The starting design is a 121-residue nanobody that sits against the helices, a strand and a connecting loop of its target, an ABM domain-containing protein from Alphaproteobacteria.

Target sequence: MTIPPSDQVQLVAYLVAKPGQEQALTDAITGIVPAVLTEPGCLAYSAHVSREHPGTIVMYEVWQDQAALDAHAKGASFTGLAAQFDTLLGEPLRIDLLRRIA

Starting nanobody: EVQLVESGGGVVQPGGSLRLSCAASGFTIIFEFLYWYRQAAGIERELIASIDVPDDTKYVKSVKGRFTISRDNSENTMYLQMNSLRAEDTGLYYCATAGFLGTSSPEPTHWGQGTLVTVSS

Predicted complex (target, then binder):
Amino acid sequence: MTIPPSDQVQLVAYLVAKPGQEQALTDAITGIVPAVLTEPGCLAYSAHVSREHPGTIVMYEVWQDQAALDAHAKGASFTGLAAQFDTLLGEPLRIDLLRRIA
Amino acid sequence: EVQLVESGGGVVQPGGSLRLSCAASGFTIIFEFLYWYRQAAGIERELIASIDVPDDTKYVKSVKGRFTISRDNSENTMYLQMNSLRAEDTGLYYCATAGFLGTSSPEPTHWGQGTLVTVSS
């Protein structure tokens, strides 16, 4: 039994560390993953380091619907992480929305 | 291609209302700071309203209580509800966005082309 995918929000997020902040960014992101996975409507939330650009963390996320993602953006886990972005990120957060094709 | 396209401008009498829309394409507004600016003839473009990622809003004094900025992430669109319009609100209204880097008021990196609002009797 599967949840209908037509309402789901799937995305990739790119977080590029400032030089020298790569481990701190990794730690901050990995620190919130368990809590985010318990958020209502979180269907997938995984963090990856780019093999081509080691200072870049790539998130893959699936949310039940837009409301779940909107709630995540206001939630304690994301806002706590985002409060560190001035220190940790070298460029603005970038999001690619995805549409499943297979 | 990144685009912001404003709509909803027009001619309205003093005391009237208008709702401006700003549709984004080529990127998502979900994690962007969103702004409305206006420009009256002969005056520099001024910031009048902003909404950040957790949806805190800020307004300049001249519009506070009359204008409401909002976003609809599912439509990739931001709005400006303008009530109790006055002649001084006449101008070209621009939407703008800035990437989320944790600062409280980043400079815009994307701009729309503007929609004209005329308040006259």
């Amino acid at each position: 039994m599967t949840i209908p995918p037509s309402d789901q929000v799937q995305l990739v997020a790119y977080l590029v560390a400032k030089p020298g902040q790569e481990q701190a960014l990794t730690d901050a992101i990995t620190g919130i993953v368990p809590a985010v996975l318990t958020e209502p409507g979180c269907l997938a939330y995984s963090a990856h380091v780019s093999r081509e650009h080691p200072g870049t963390i790539v998130m893959y996320e699936v949310w039940q619907d837009q409301a779940a993602l909107d709630a995540h953006a206001k939630g304690a886990s994301f806002t706590g992480l985002a409060a560190q972005f001035d220190t940790l990120l070298g460029e603005p957060l970038r999001i690619d929305l995805l549409r499943r094709i297979a | 291609e990144v685009q912001l396209v404003e709509s909803g401008g027009g001619v309205v009498q003093p005391g009237g209302s208008l709702r401006l829309s700003c549709a984004a394409s080529g990127f998502t507004i979900i994690f962007e700071f969103l702004y409305w600016y206006r420009q009256a003839a002969g005056i520099e473009r001024e910031l009048i309203a902003s909404i950040d990622v957790p949806d805190d809003t800020k307004y300049v004094k001249s519009v506070k209580g009359r204008f409401t900025i909002s976003r609809d992430n599912s439509e990739n669109t931001m709005y400006l509800q303008m009530n109790s319009l006055r002649a001084e609100d006449t101008g070209l209204y621009y939407c703008a966005t800035a990437g989320f880097l944790g600062t409280s008021s980043p400079e815009p990196t994307h701009w729309g082309q503007g929609t004209l609002v005329t308040v006259s009797s």

Residues are numbered sequentially along each chain, not by an antibody scheme. In CDR1, Thr28, Ile30 and Phe31 cover a hydrophobic surface that includes target Leu69, Phe78, Ile95 and Leu97. In CDR3, Phe100 lies against target Phe78 and Phe85, with Leu101 and Thr103 making contacts nearby. CDR2 contributes a salt bridge from Asp55 to target Lys74, and framework Asn73 and Ser74 meet target Gln66. All structures are predictions, and the effect of each substitution is computed rather than measured. Each trial starts from the best design so far, called the template.

Trial 1 combines F100L, G102K and T103P in CDR3. Phe100 contacts target Phe78, Ala82 and Phe85, Gly102 lies lightly against the same helical stretch, and Thr103 makes a backbone hydrogen bond with target Asp86. Predicted binding is greatly reduced. No reliable pose emerges, and although proline could distort the loop, the three effects cannot be separated.

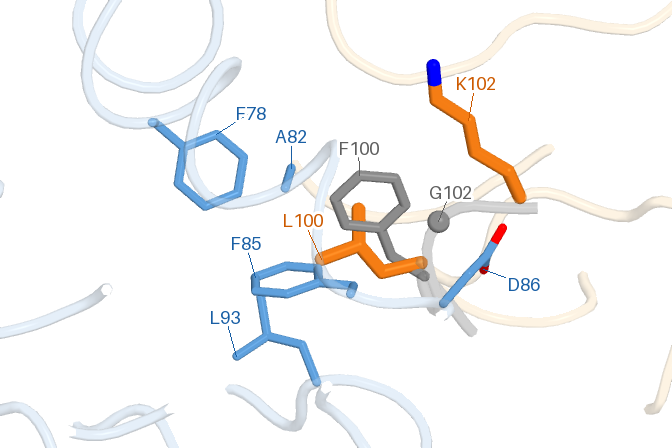
F100L and G102K near target Phe78, Phe85 and Asp86, with old side chains gray, new ones orange and target residues blue. Each close-up shows one of several predicted models, with close polar atoms joined by dashes; the description keeps to bonds found in a majority of the models.

In trial 2, L101I alters the CDR3 leucine resting on target Leu89, Glu91 and Pro92. The substitution is computed to be favorable and enters the template. Ile101 keeps the contacts with Glu91 and Pro92 but gives up Leu89, so the benefit may come from β-branching that steadies the binder's loop.

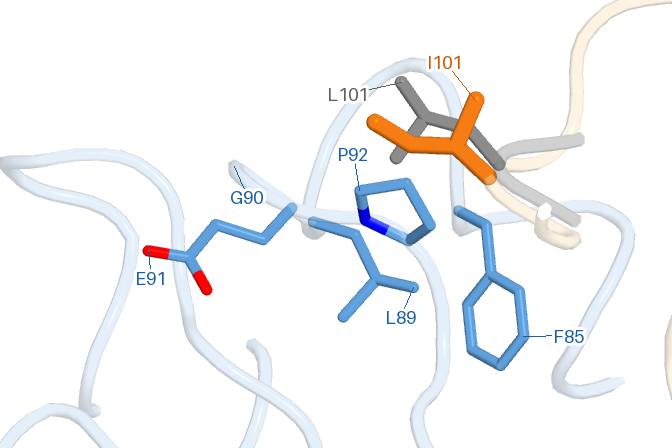
L101I beside target Leu89, Glu91 and Pro92.

Trial 3 reverses a charge in CDR1 with E32R, where Glu32 has no persistent target contact. The variant underperforms in silico. Arg32 finds no partner either, but binder Phe100 shifts from target Phe78 and Ala82 toward Arg94 and Ile95, and binder Thr28 loses Ile95, suggesting an indirect disturbance of packing.

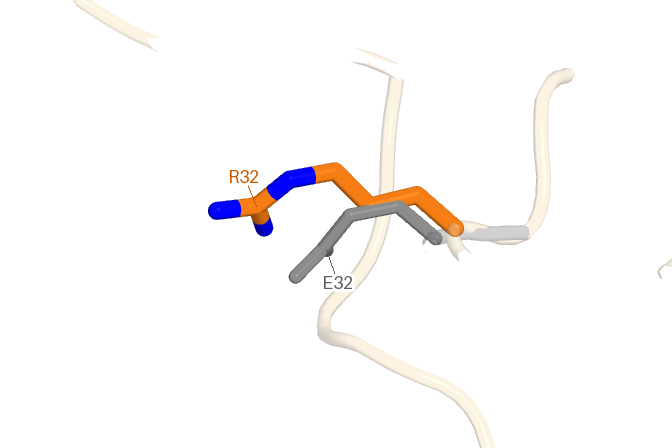
E32R, with no target residue near enough to draw.

Trial 4, G102N, adds a side chain where CDR3 only brushes target Phe85 and Asp86. It is predicted to destabilize the complex. Asn102 now touches Asp86, which also gains a backbone hydrogen bond to binder Ile101. These added contacts do not explain the loss; perhaps the loop needs the conformational freedom of glycine.

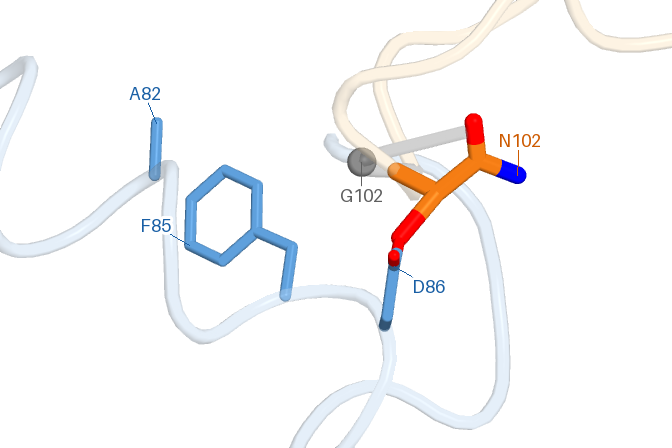
G102N next to target Ala82, Phe85 and Asp86.

Trial 5 makes F31N in CDR1, where the phenyl ring lies among target Leu69, Ala73, Phe78, Leu93 and Ile95. Predicted binding falls sharply, and the nanobody cannot be placed with confidence. A small polar amide is probably a poor match for this nonpolar pocket.

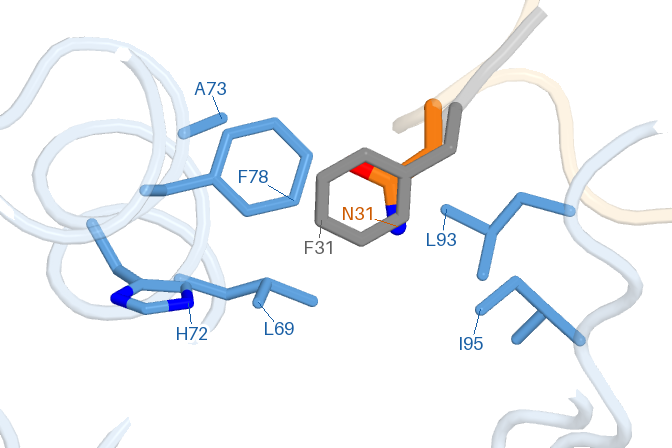
F31N laid onto the template's pose, among target Leu69, Phe78, Leu93 and Ile95.

Trial 6 places a different side chain in the same pocket with F31L. This is computed to be strongly unfavorable, again without a dependable pose. Because leucine is also nonpolar, hydrophobicity alone seems insufficient, and the pocket probably needs the size and flat face of a ring.

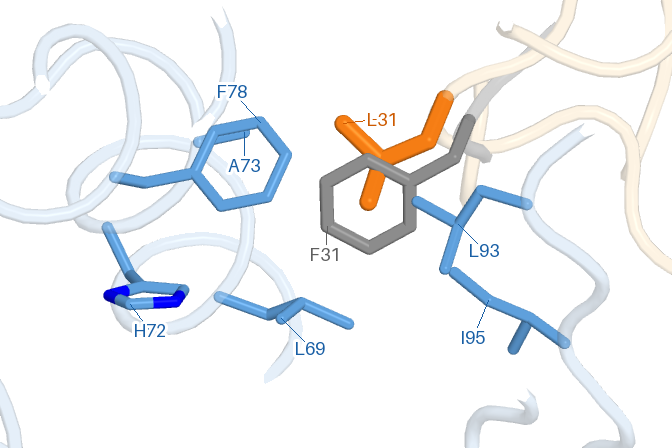
F31L surrounded by target Leu69, Ala73, Phe78 and Leu93.

Trial 7 joins F31L to T28I and the reversion I101L. Besides the pocket, these involve the contacts of Thr28 with target Ile95 and Leu97, and of Ile101 with target Glu91 and Pro92. The variant badly underperforms in silico and has no settled pose. F31L could account for this by itself, and its companions do not rescue it.

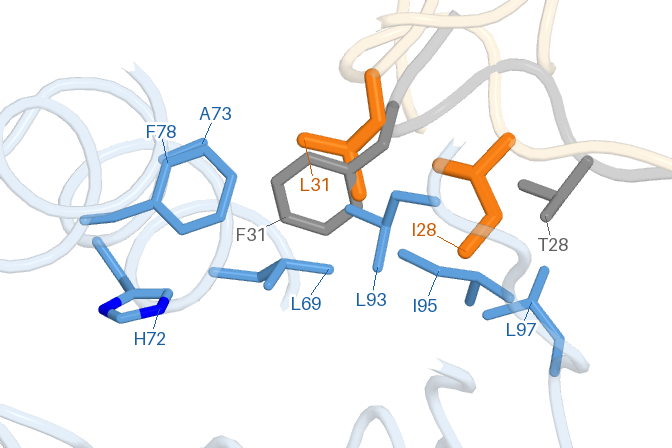
F31L and T28I with target Phe78, Ile95 and Leu97.

Trial 8 introduces V53K and D55T in CDR2, along with T103V. Val53 grazes target Ala73 and Phe78, Asp55 pairs with target Lys74, and Thr103 bonds to target Asp86. The set is predicted to destabilize the complex severely, leaving its geometry uncertain. Removing the salt bridge while adding a positive charge nearby is one plausible cause, though no substitution is isolated.

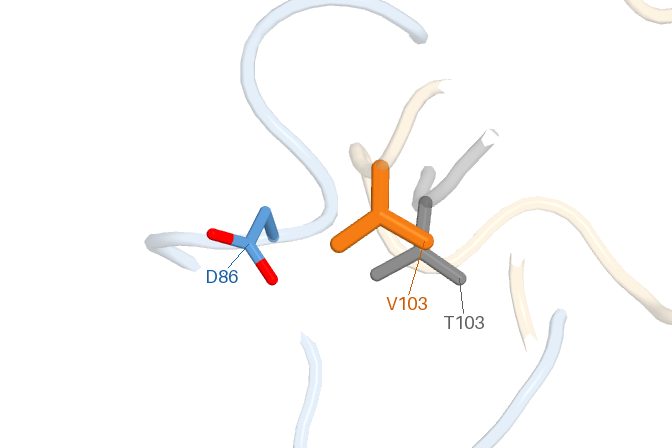
T103V beside target Asp86.

In trial 9, CDR3 receives G99N, F100I and G102D. The glycines lightly touch the target, Gly99 at Pro92 and Gly102 at Phe85 and Asp86, while Phe100 supplies nonpolar packing and a backbone hydrogen bond to target Leu93. Predicted binding is much reduced, and no clear pose is found. Asp102 might repel target Asp86, but any of the three could reshape the loop.

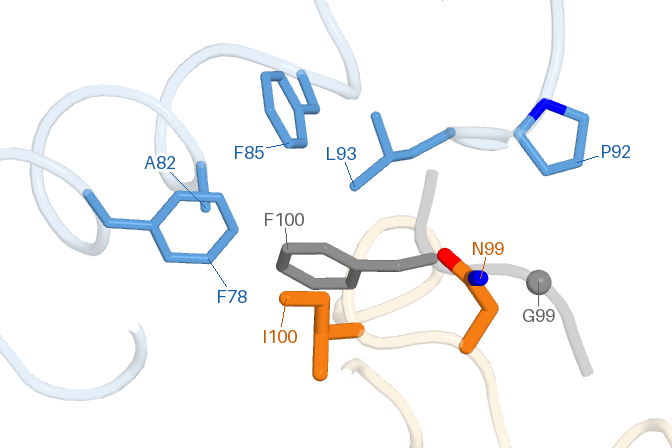
F100I and G99N near target Phe78, Phe85 and Pro92.

Trial 10, T28L, enlarges the CDR1 residue lying on target Ile95 and Leu97. The computed effect is highly unfavorable. Leu28 retains only Leu97, while binder Ile30 picks up target Asp70 and Ala73. The longer side chain seems to displace CDR1, so even a hydrophobic surface may not welcome a more hydrophobic partner.

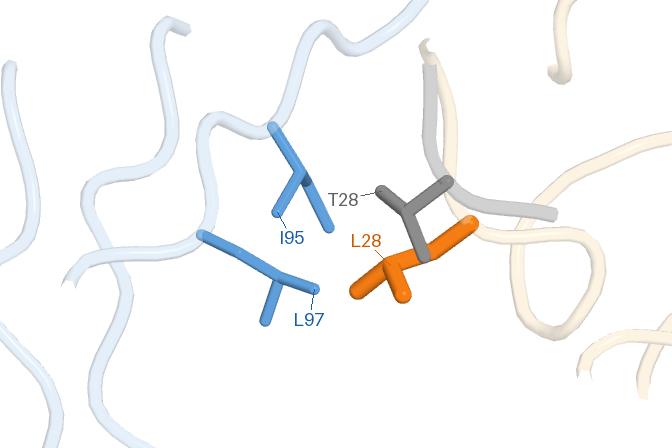
T28L against target Ile95 and Leu97.

Trial 11 combines P54V, F100L and E107P. In CDR2, Pro54 touches target Lys74; in CDR3, Phe100 contacts target Phe78, Ala82 and Phe85, and Glu107 has no lasting partner. The variant outperforms the template in silico, and all three substitutions are carried forward. Val54 still meets Lys74. Leu100 trades Ala82 for packing against target Leu93 and keeps its backbone hydrogen bond there, while binder Thr103 settles against target Asp86. Credit cannot be assigned, but leucine is evidently acceptable at position 100, which casts suspicion on the other substitutions of trial 1.

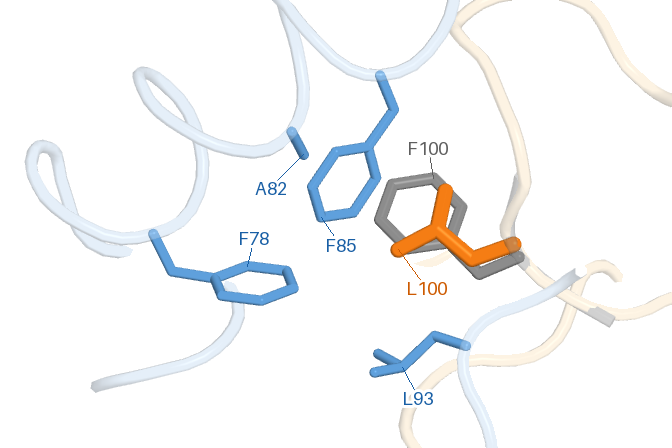
F100L among target Phe78, Ala82, Phe85 and Leu93.

Trial 12 makes V54K, P106G and P107E. Val54 leans on target Lys74, whereas neither CDR3 proline steadily engages the target. Predicted binding is reduced. Lys54 turns to target Thr79, and binder Thr103 loses its packing against target Asp86. Repulsion between the lysines, or a looser loop without its prolines, could be responsible.

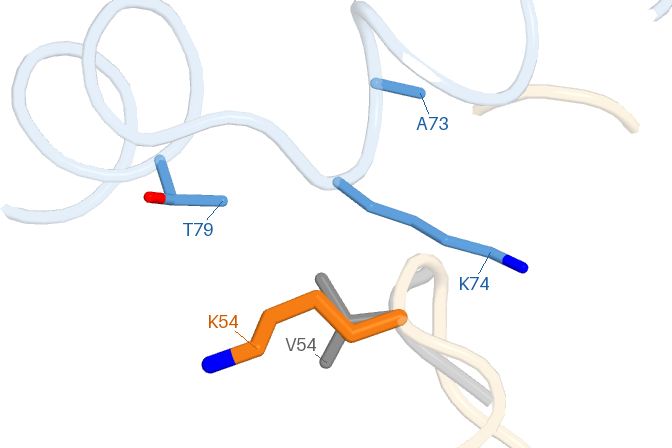
V54K near target Ala73, Lys74 and Thr79.

Trial 13 applies E32R to the current template, in which Glu32 still lacks a regular contact. This time the substitution is predicted to stabilize the complex, and it is kept. Arg32 remains unengaged, while binder Ile30 exchanges target Asp70 for Leu97. The contacts offer no direct explanation, but comparison with trial 3 shows that a substitution's effect can depend on the surrounding sequence.

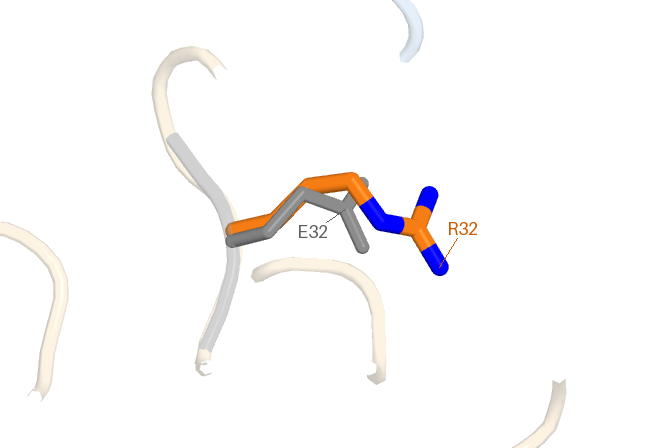
E32R in the binder, with no target residue within drawing range.

Trial 14 brings together I30L, F31Y and V53T. Ile30 contacts target Leu69 and Leu97, Phe31 fills the nonpolar pocket, and Val53 just reaches target Ala73. Predicted binding is improved, making this variant the template. Leu30 keeps both partners; Tyr31 holds target Ala73, Phe78, Leu93 and Ile95 but not Leu69; and Thr53 has no consistent contact. The source of the gain is unclear, though the acceptance of tyrosine fits a preference for an aromatic ring.

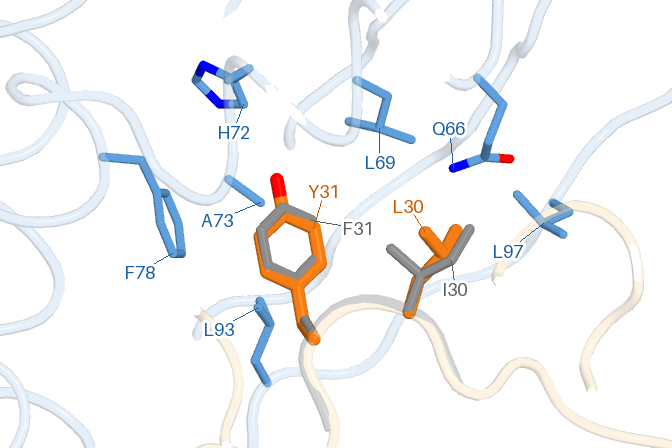
F31Y and I30L with target Leu69, Ala73, Phe78 and Leu97.

Trial 15 tests Y31E, I101V and G102A. Tyr31 occupies the pocket, Ile101 rests on target Glu91 and Pro92, and Gly102 skims target Phe85 and Asp86. The combination is computed to be very unfavorable and yields no trustworthy pose. Burying a carboxylate in place of the ring is the likeliest cause, although the CDR3 substitutions may contribute.

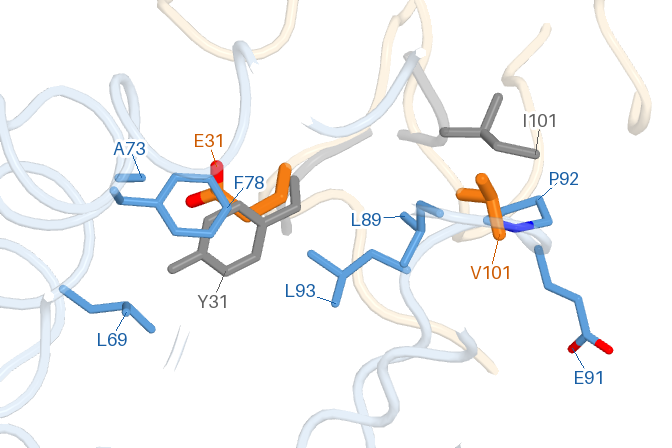
Y31E and I101V laid onto the template's pose, near target Phe78, Glu91, Pro92 and Leu93.

Trial 16 is the single substitution T103Y. In this template, Thr103 fits against target Ala83 and Asp86 and hydrogen-bonds to the latter through both backbone and side chain. The variant underperforms by a wide margin in silico. Tyr103 hardly reaches Asp86, and a new backbone bond from binder Ile101 to that residue does not compensate. The ring is probably too large to reproduce threonine's close polar fit.

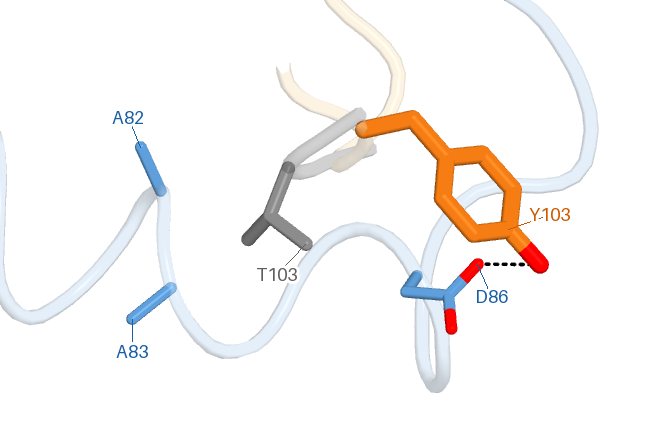
T103Y beside target Ala82, Ala83 and Asp86.

In trial 17, L30H replaces the CDR1 side chain that spans target Leu69 and Leu97. Predicted binding drops steeply, with no well-defined pose. Since isoleucine and leucine both serve here, the polar imidazole probably suits the two target leucines poorly.

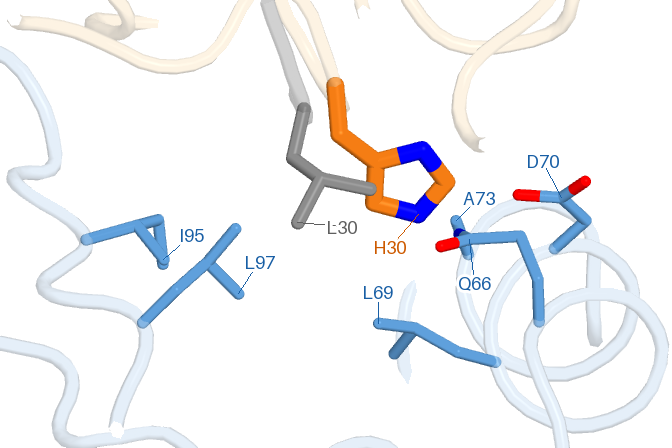
L30H laid onto the template's pose, near target Leu69, Asp70 and Leu97.

Trial 18 combines L30D, L100N and T103R. Leu30 lies on the target's leucine pair, Leu100 on target Phe78, Phe85 and Leu93, and Thr103 on target Ala83 and Asp86. The substitutions are predicted to destabilize the complex greatly, and no convincing arrangement results. Two nonpolar anchors become polar at once, which presumably outweighs any attraction between Arg103 and target Asp86.

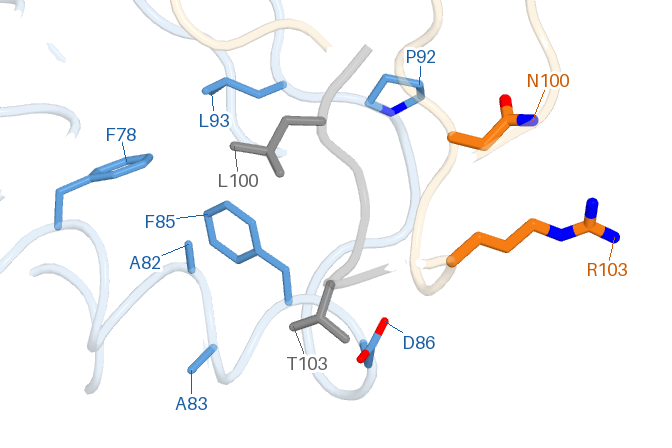
L100N and T103R with target Phe78, Phe85, Asp86 and Leu93.

Trial 19 makes G99Y, L100I and T103I. Gly99 sits at the edge of target Pro92, Leu100 occupies its nonpolar patch, and Thr103 bonds to target Asp86. The computed result is strongly unfavorable. Tyr99 gains packing against Pro92, but Ile100 touches only target Ala82 and Phe85, and the hydrogen bonds from positions 100 and 103 disappear. Added hydrophobic bulk apparently cannot replace this precise fit, though the individual effects are unresolved.

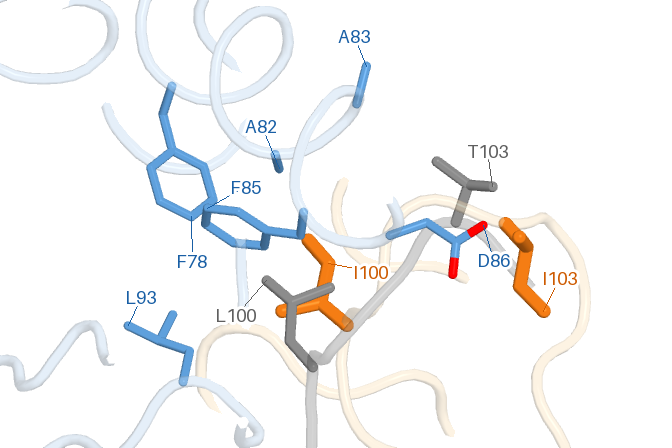
L100I and T103I near target Phe78, Ala82, Phe85 and Asp86.

The best design overall is the template from trial 14, which carries I30L, F31Y, E32R, V53T, P54V, F100L, L101I and E107P. It far outperforms the starting nanobody in silico, and its interface is predicted with confidence.

Final nanobody: EVQLVESGGGVVQPGGSLRLSCAASGFTILYRFLYWYRQAAGIERELIASIDTVDDTKYVKSVKGRFTISRDNSENTMYLQMNSLRAEDTGLYYCATAGLIGTSSPPPTHWGQGTLVTVSS

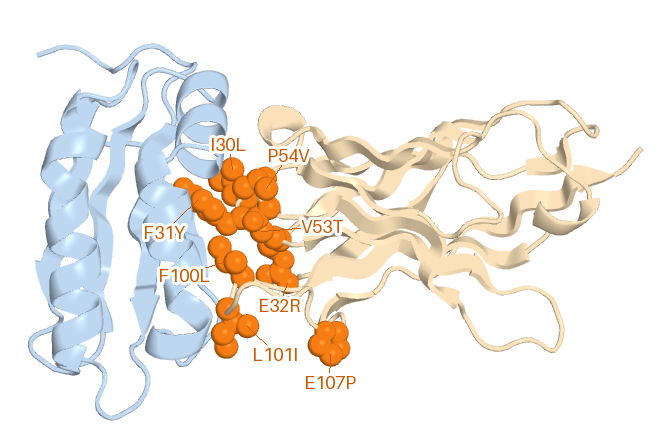
The final complex, with the target pale blue, the binder pale orange and side chains that differ from the start as orange spheres.

For this target, the predictions favor a binder that covers the hydrophobic surface with closely fitted side chains from two loops. In CDR1, that means an aromatic ring at position 31 for the pocket around target Phe78, Leu93 and Ile95, an aliphatic residue at 30 for target Leu69 and Leu97, and a compact threonine at 28. In CDR3, it means leucine or phenylalanine at 100 with its backbone bonded to target Leu93, isoleucine at 101, glycine at 102, and threonine at 103 to engage target Asp86. The polar links from binder Asp55 to target Lys74 and from binder Asn73 to target Asp70 persist, although neither is tested alone.

The predictions disfavor losing the ring at position 31, placing polar residues such as histidine or asparagine at the nonpolar anchors, and adding bulk at 28, 102 or 103. Positions without direct contacts, such as 32, can help or harm, and are best judged afresh in each template.